# Designing a minibinder against a Pseudacidovorax phage tail assembly chaperone

Target, the phage tail assembly chaperone: MAKFRLKAAPTFDAAVKIPLPGGEVGEIVFTFRHRTKAELDAFMARLQTLTDPEAILEMASGWDLEEPFTIENVVVLLDNHYAAPRQVVDVYVSQLFQAKEKNSASSPLH

Starting minibinder: GKEKAIKELLKIFEEVEDEMDDDTREEMIELFEDFVEAAEDGDSVDSDKFRYGFVKLLMFFRFHGPEMQPELLEIYQNQ

In silico complex, binder last:
Amino acid sequence: MAKFRLKAAPTFDAAVKIPLPGGEVGEIVFTFRHRTKAELDAFMARLQTLTDPEAILEMASGWDLEEPFTIENVVVLLDNHYAAPRQVVDVYVSQLFQAKEKNSASSPLH
Amino acid sequence: GKEKAIKELLKIFEEVEDEMDDDTREEMIELFEDFVEAAEDGDSVDSDKFRYGFVKLLMFFRFHGPEMQPELLEIYQNQ
Repeated sequence: MAKFRLKAAPTFDAAVKIPLPGGEVGEIVFTFRHRTKAELDAFMARLQTLTDPEAILEMASGWDLEEPFTIENVVVLLDNHYAAPRQVVDVYVSQLFQAKEKNSASSPLH
Repeated sequence: GKEKAIKELLKIFEEVEDEMDDDTREEMIELFEDFVEAAEDGDSVDSDKFRYGFVKLLMFFRFHGPEMQPELLEIYQNQ
């Protein structure tokens, strides 16, 4: 059980499930950037100025892949996995609003 | 407020529904229905549900659907 803090931690981890070729599902654990409501509003006002890889770098600061979390490697992810940006965004928004979601086996309460 | 937002969103959906494949359109419809349900609840305590529904729609159009995010952002900012 996590200790309650009045101000949320600057980041949180959440698993993102990404469909793989052949029908399997892969999983990446992202380190997401917490945003207050005001910070989220400011981010959304800028979204149309960002490419998809840039937006992902604004939502997260890391992942659990072997490759470093860089814009170049995020581009590789998006080029190889057409559903990745959608899945990342859906998890990020759900987690910021603390919405109930279907759990994977490795998705503890975050 | 919320009735105006619903009417403006319906106009946007009518303009773009033919531009989507069936799966994407179904997702949009589900998100819109969730948003309308939250808006019709009518309670001040539901402001976070209304906000969550709208943010999901805005992100949907930015990352999943037709390029209507600027129009949605304007509606959102006027709430």

All structures and binding changes described here are computed predictions, not laboratory measurements.

## R62F + H64K + P70S

The binder swaps R62F + H64K + P70S are predicted to impair binding, so the starting design remains the reference, the best design so far. In that design, Arg62 forms a salt bridge with target Asp52 and hydrogen bonds to the backbone of target Leu47 and Leu50. Binder His64 rests against target Arg86, and binder Pro70 against target Gln48.

Phenylalanine cannot make arginine's polar bonds, and lysine may be repelled by the target arginine. These explanations are tentative, since the variant has no reliably modelled pose.

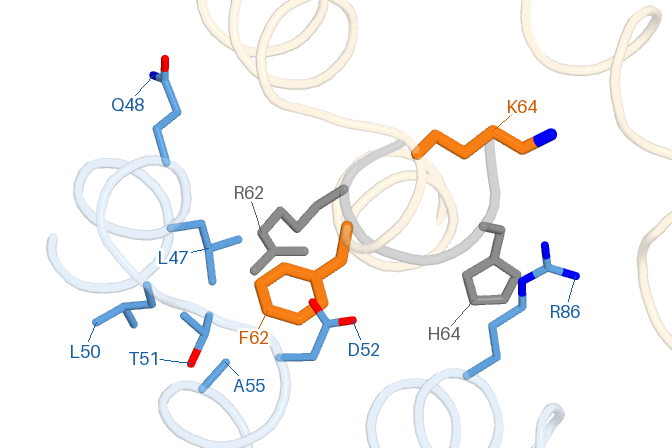
R62F and H64K near target Leu47, Leu50, Asp52 and Arg86, with old side chains in gray, new ones in orange and target residues in blue. Here and below, any dashes link polar atoms that lie close in one sampled model; the text goes by what most predictions agree on, which may be fewer bonds.

## E27K + F63L + Y76W

This variant ranks far worse and is dropped. In the reference, binder Glu27 pairs with target Arg86, binder Phe63 packs against target Leu47, Asp52, Ala55 and Val89, and binder Tyr76 hydrogen bonds to target Asp41. The swaps reverse a charge, shrink a hydrophobic side chain and remove a hydroxyl. Any of them could matter, and the new pose is too uncertain to tell.

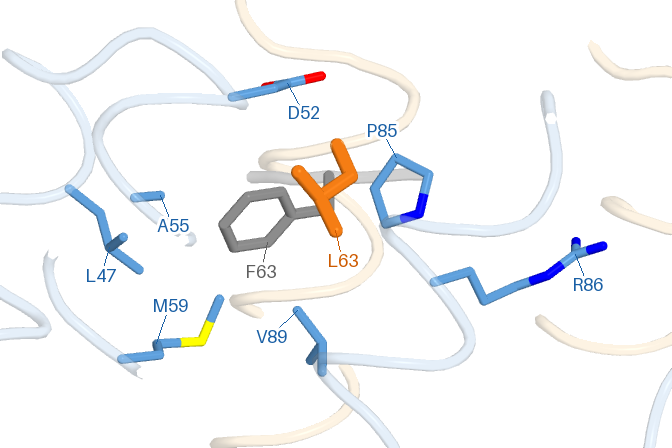
F63L near target Leu47, Asp52, Ala55 and Val89.

## L58V + R62L + F63A

Predicted binding diminishes with L58V + R62L + F63A, and the reference stands. All three positions lie on binder helix 3, where Leu58 touches target Met44 and both Arg62 and Phe63 reach target Leu47 and Asp52. Smaller side chains plausibly leave gaps, and leucine cannot form a salt bridge, but the model again fails to place the binder with confidence.

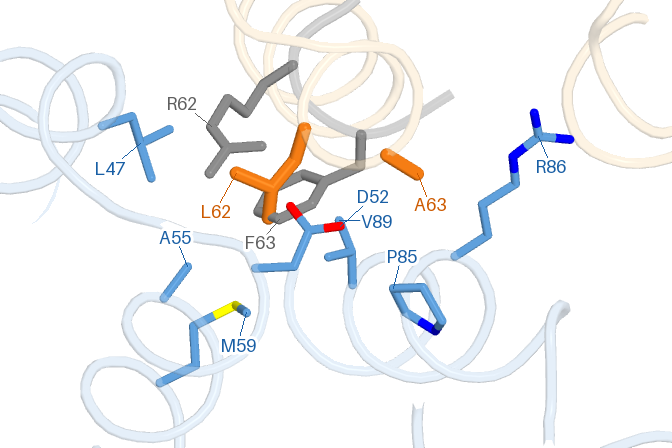
R62L and F63A near target Leu47, Asp52 and Val89.

## K56R

K56R is predicted to improve binding and becomes the reference. On binder helix 3, lysine and arginine alike only graze target Val93. The swap keeps the positive charge, and the contacts do not explain the gain.

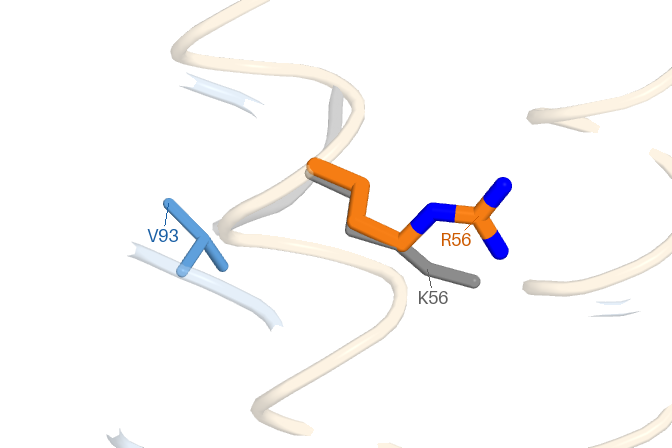
K56R beside target Val93.

## M59I

A large boost in predicted binding follows M59I, which is carried forward. Binder Met59, in the middle of helix 3, lies against target Met44, Leu47, Val89 and Val93. Isoleucine keeps the two valines but trades the other contacts for target Arg86.

Its neighbors adjust too. Binder Phe63 leaves target Leu47 and Asp52 for Pro85 and Arg86, binder Gln69 settles against target Gln48, and binder Glu27 is no longer close to the like charge of target Asp90. Isoleucine is as hydrophobic as methionine but shorter and less flexible, which may let the helix seat more favorably.

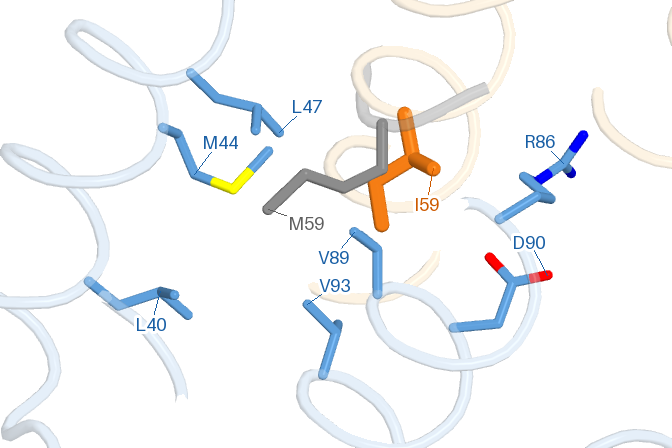
M59I among target Met44, Leu47, Arg86, Val89 and Val93.

## H64N

H64N is predicted to be very damaging and is discarded. Binder His64, on helix 3, now makes only marginal contact with target Arg86, whereas asparagine hydrogen bonds to it. The contacts leave the loss unexplained, and show that an extra hydrogen bond need not mean a better design.

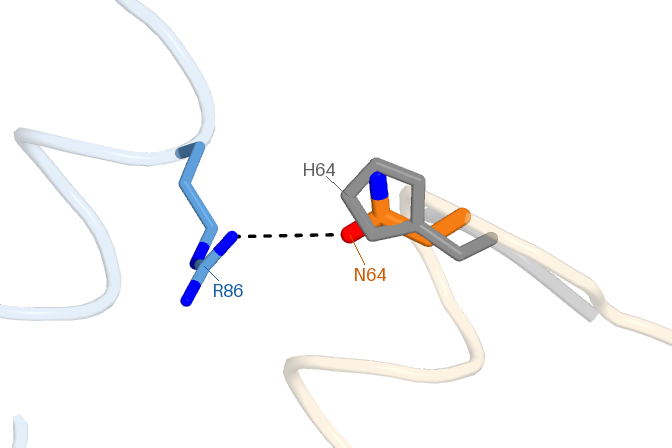
H64N beside target Arg86.

## V55F + Q69L + L73I

Together these swaps rank better, giving a new reference. On binder helix 3, Val55 touches target Met44, Val93 and Phe97, and the larger phenylalanine extends that reach to Leu40 and Asp41. On helix 4, Leu69 retains glutamine's contact with target Gln48, while Ile73 adds Gln48 to the existing contact with target Ala45.

Elsewhere, binder Ile59 picks up target Met44 and binder Asp48 meets target Phe97, although binder Arg62 loses its hydrogen bond to the target Leu47 backbone. Fuller coverage of a largely hydrophobic surface is a reasonable explanation, but no single swap can be credited.

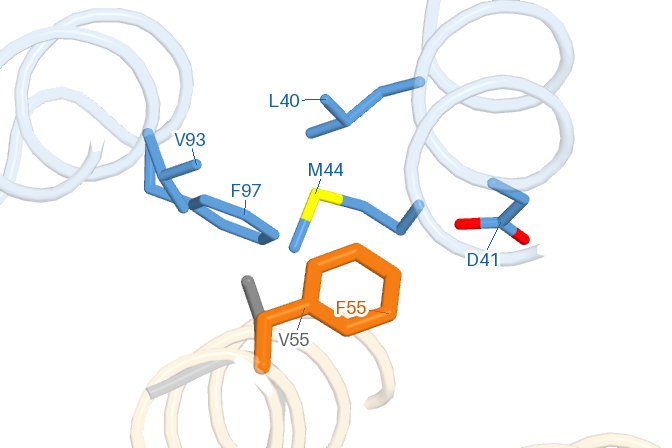
V55F among target Leu40, Asp41, Met44, Val93 and Phe97.

## L72I

L72I is predicted to be tolerated, with no advantage that would change the reference. Neither side chain at this helix 4 position makes lasting contact with the target, which is consistent with a neutral exchange of similar residues.

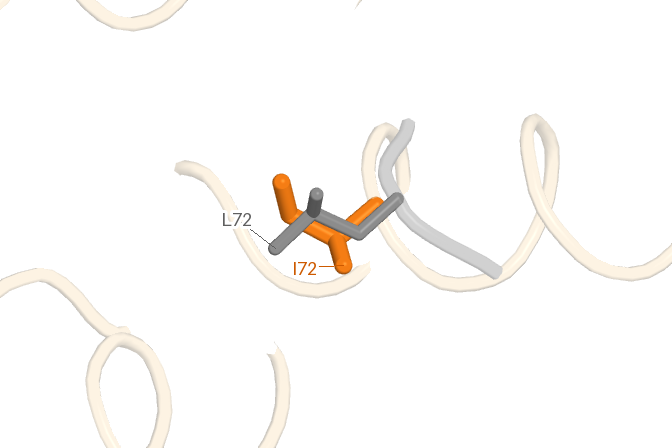
L72I, with no target residue close enough to show.

## E30I + Y52V + F55V

The variant E30I + Y52V + F55V is predicted to bind far worse and is set aside. Binder Tyr52 spans target Val93, Ser94, Phe97 and Ala99, but valine reaches only the last two. Valine at binder position 55 gives up target Asp41, and binder Ile30 merely brushes target His110.

Binder Ile59 also loses target Val93, and binder Phe63 loses target Arg86. A new salt bridge between binder Arg56 and target Asp90 does not rescue the design. Removing two aromatic rings from helix 3 probably loosens the packing, though their effects cannot be separated from that of E30I.

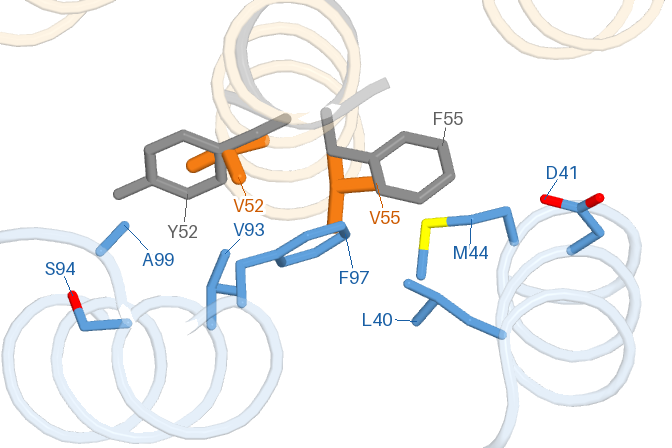
F55V and Y52V near target Asp41, Met44, Val93, Ser94 and Phe97.

## D23E + D48A + L58I

Predicted binding is essentially unchanged by D23E + D48A + L58I, so the reference is kept. Binder position 23 has no steady target contact with either acid. Alanine at binder position 48 forfeits the salt bridge to target Lys37 and most of the contact with Phe97, while binder Ile58 meets target Met44 more fully than leucine does. Either the salt bridge contributes little or gains elsewhere offset its loss.

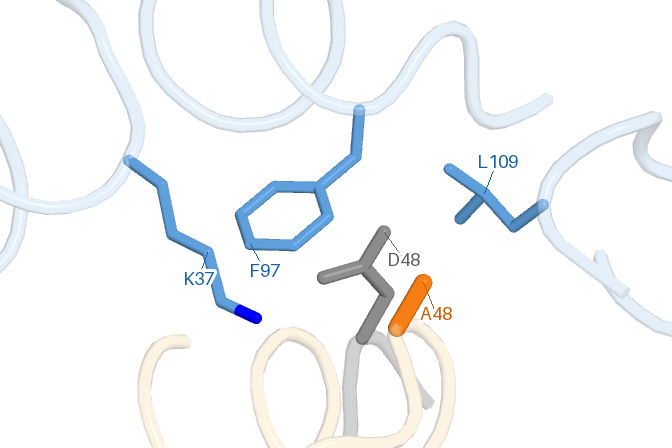
D48A near target Lys37, Phe97 and Leu109.

## L58D

L58D is predicted to impair binding severely and is not retained. Like leucine, the aspartate only skims target Met44, yet helix 4 suffers: binder Leu69 and Pro70 lose target Gln48, and binder Ile73 loses target Ala45. A charge beside this hydrophobic surface would be costly to bury and may disturb how helices 3 and 4 sit together.

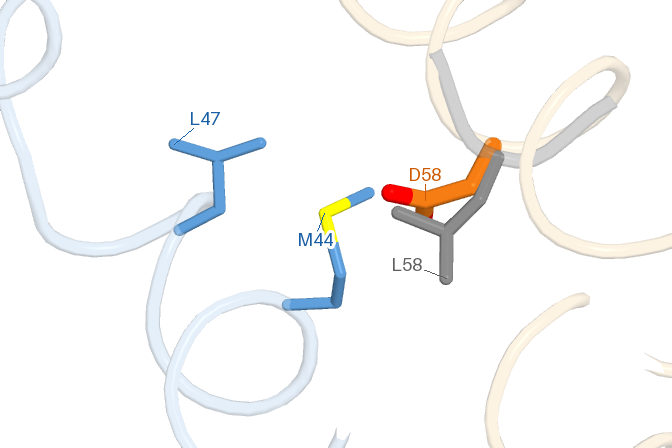
L58D near target Met44 and Leu47.

## E27D + R56M + L69I

This combination ranks far worse, leaving the reference in place. The binder adopts a different pose. On helix 2, its Asp27 hydrogen bonds to target Ser94 and Gln98 in place of glutamate's salt bridge to target Arg86. Binder Met56 lies against target Leu96 and Phe97, where arginine has no steady contact, and binder Ile69 still touches target Gln48. Because the whole arrangement changes, these contacts say little about any one swap.

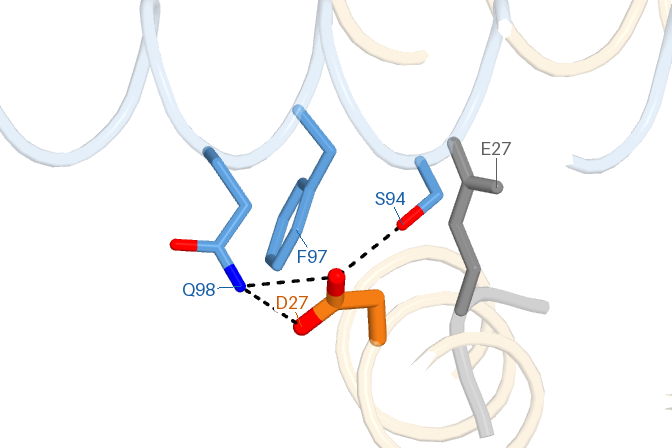
E27D near target Ser94, Phe97 and Gln98, with the old binder laid onto the new pose.

## F63M

With F63M, predicted binding diminishes sharply, and phenylalanine stays. The binder's ring covers target Pro85, Arg86 and Val89, whereas methionine holds only Arg86. Binder Arg62 gains hydrogen bonds to the target backbone, but farther along helix 3, Arg51, Tyr52 and Phe55 each lose a contact. A broad, rigid ring seems to position the helix in a way that a flexible chain cannot.

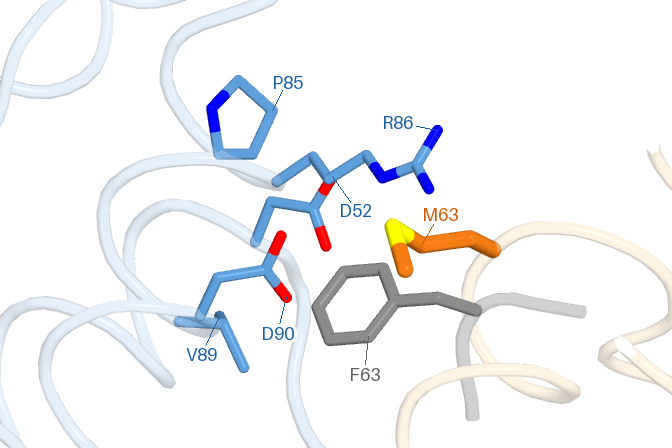
F63M near target Pro85, Arg86 and Val89.

## L58R

L58R is predicted to bind much worse and is rejected. The binder's arginine packs against target Met44 and hydrogen bonds to its backbone. Meanwhile, binder Phe55 loses target Asp41, binder Ile59 loses target Met44, and binder Pro70 loses target Gln48. Since both charges fare badly here, position 58 appears to need a nonpolar side chain that leaves its neighbors undisturbed.

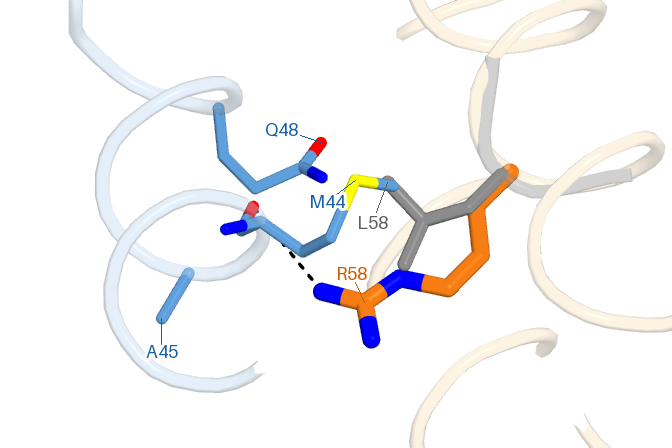
L58R near target Met44, Ala45 and Gln48.

## T24D

T24D ranks about level with the reference and is not adopted. Neither threonine nor aspartate at this helix 2 position engages the target steadily, so the added charge presumably has little to act on.

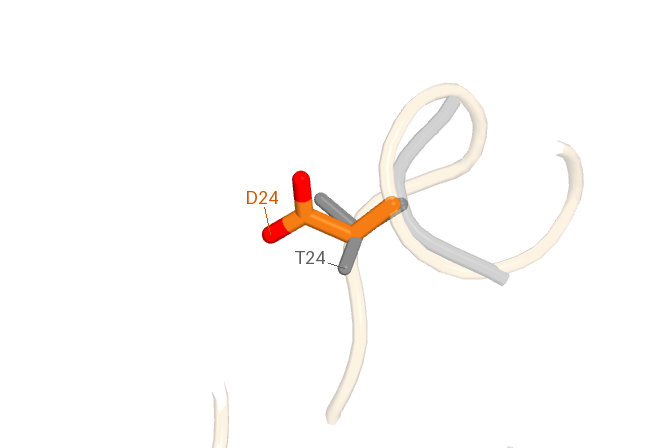
T24D, with no target residue near enough to draw.

## D21S

D21S makes no appreciable difference to predicted binding, and the reference holds. The position lies in a binder loop with no persistent target contact before or after the swap, and its charge appears dispensable.

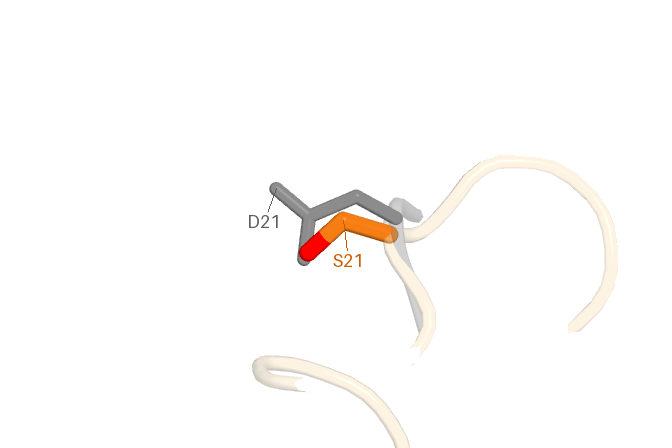
D21S, with no target residue in close range.

## L31W + L58F + F63L

These three swaps are predicted to be highly damaging and go no further. In the reference, binder Leu31 lightly touches target Arg86 and binder Leu58 lightly touches target Met44. Bulky rings may crowd both places, while leucine at binder position 63 removes the ring that covers target Pro85, Arg86 and Val89. No dependable pose emerges to distinguish these possibilities.

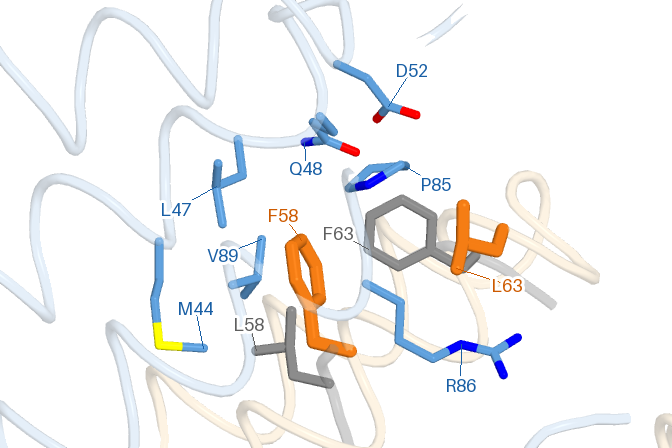
F63L and L58F near target Met44, Leu47, Pro85, Arg86 and Val89.

## L69H

L69H ranks much worse, so leucine is retained. Binder Leu69 packs against target Gln48, but histidine makes no steady contact, and the adjacent binder Pro70 loses Gln48 as well. Glutamine also reaches this target residue in earlier designs, so the difficulty may be the ring's shape more than its polarity.

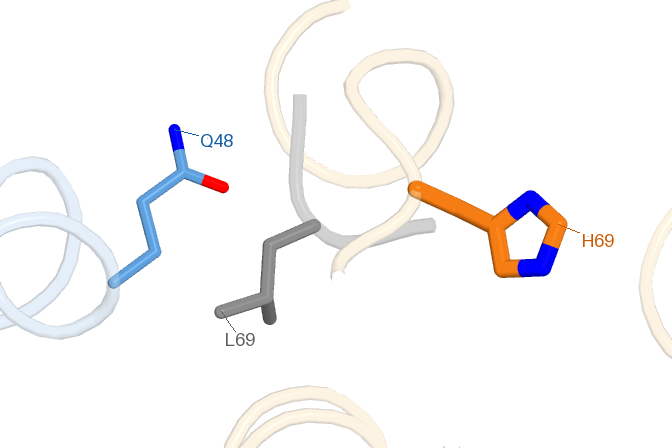
L69H near target Gln48.

## The final design

The best design carries K56R + M59I + V55F + Q69L + L73I. It ranks far better than the start, and its interface is predicted with confidence.

Final minibinder: GKEKAIKELLKIFEEVEDEMDDDTREEMIELFEDFVEAAEDGDSVDSDKFRYGFFRLLIFFRFHGPEMLPELIEIYQNQ

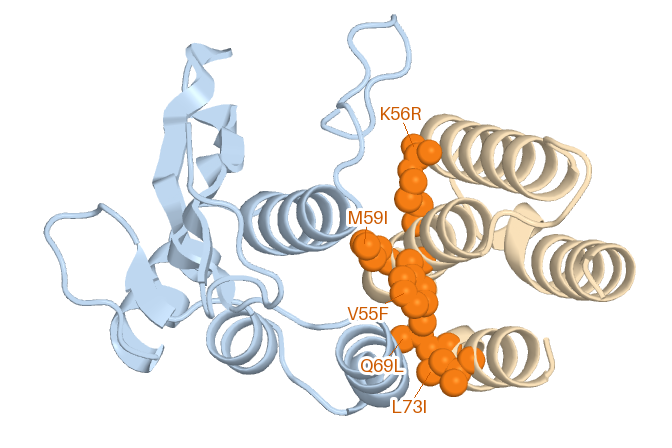
The final complex, with the target in pale blue, the binder in pale orange and side chains that differ from the start as orange spheres.

## What this target wants from a binder

The predictions favor a hydrophobic face on binder helix 3, laid across target Leu40, Met44, Val89, Val93 and Phe97. The clearest preferences are isoleucine over methionine at binder position 59 and phenylalanine at 63, against target Pro85, Arg86 and Val89. Aromatic residues at binder positions 52 and 55 also appear favorable, though they are tested only in combinations. On helix 4, the favored design places Leu69, Pro70 and Ile73 against target Gln48, with Ile73 also reaching target Ala45.

Polar contacts surround this core. Binder Glu27 pairs with target Arg86, binder Arg62 with target Asp52, and binder Arg51 and Tyr76 with target Asp41, although none is tested alone. The pairing of binder Asp48 with target Lys37 may be expendable. Arginine is preferred to lysine at binder position 56, and histidine to asparagine at 64, for reasons the contacts do not reveal.

The predictions argue against a charge at binder position 58, loss of the ring at 63, histidine at 69, and trading established packing for an extra hydrogen bond. Binder positions 21, 23, 24 and 72 make no steady target contact and tolerate the swaps tried, without predicted gain.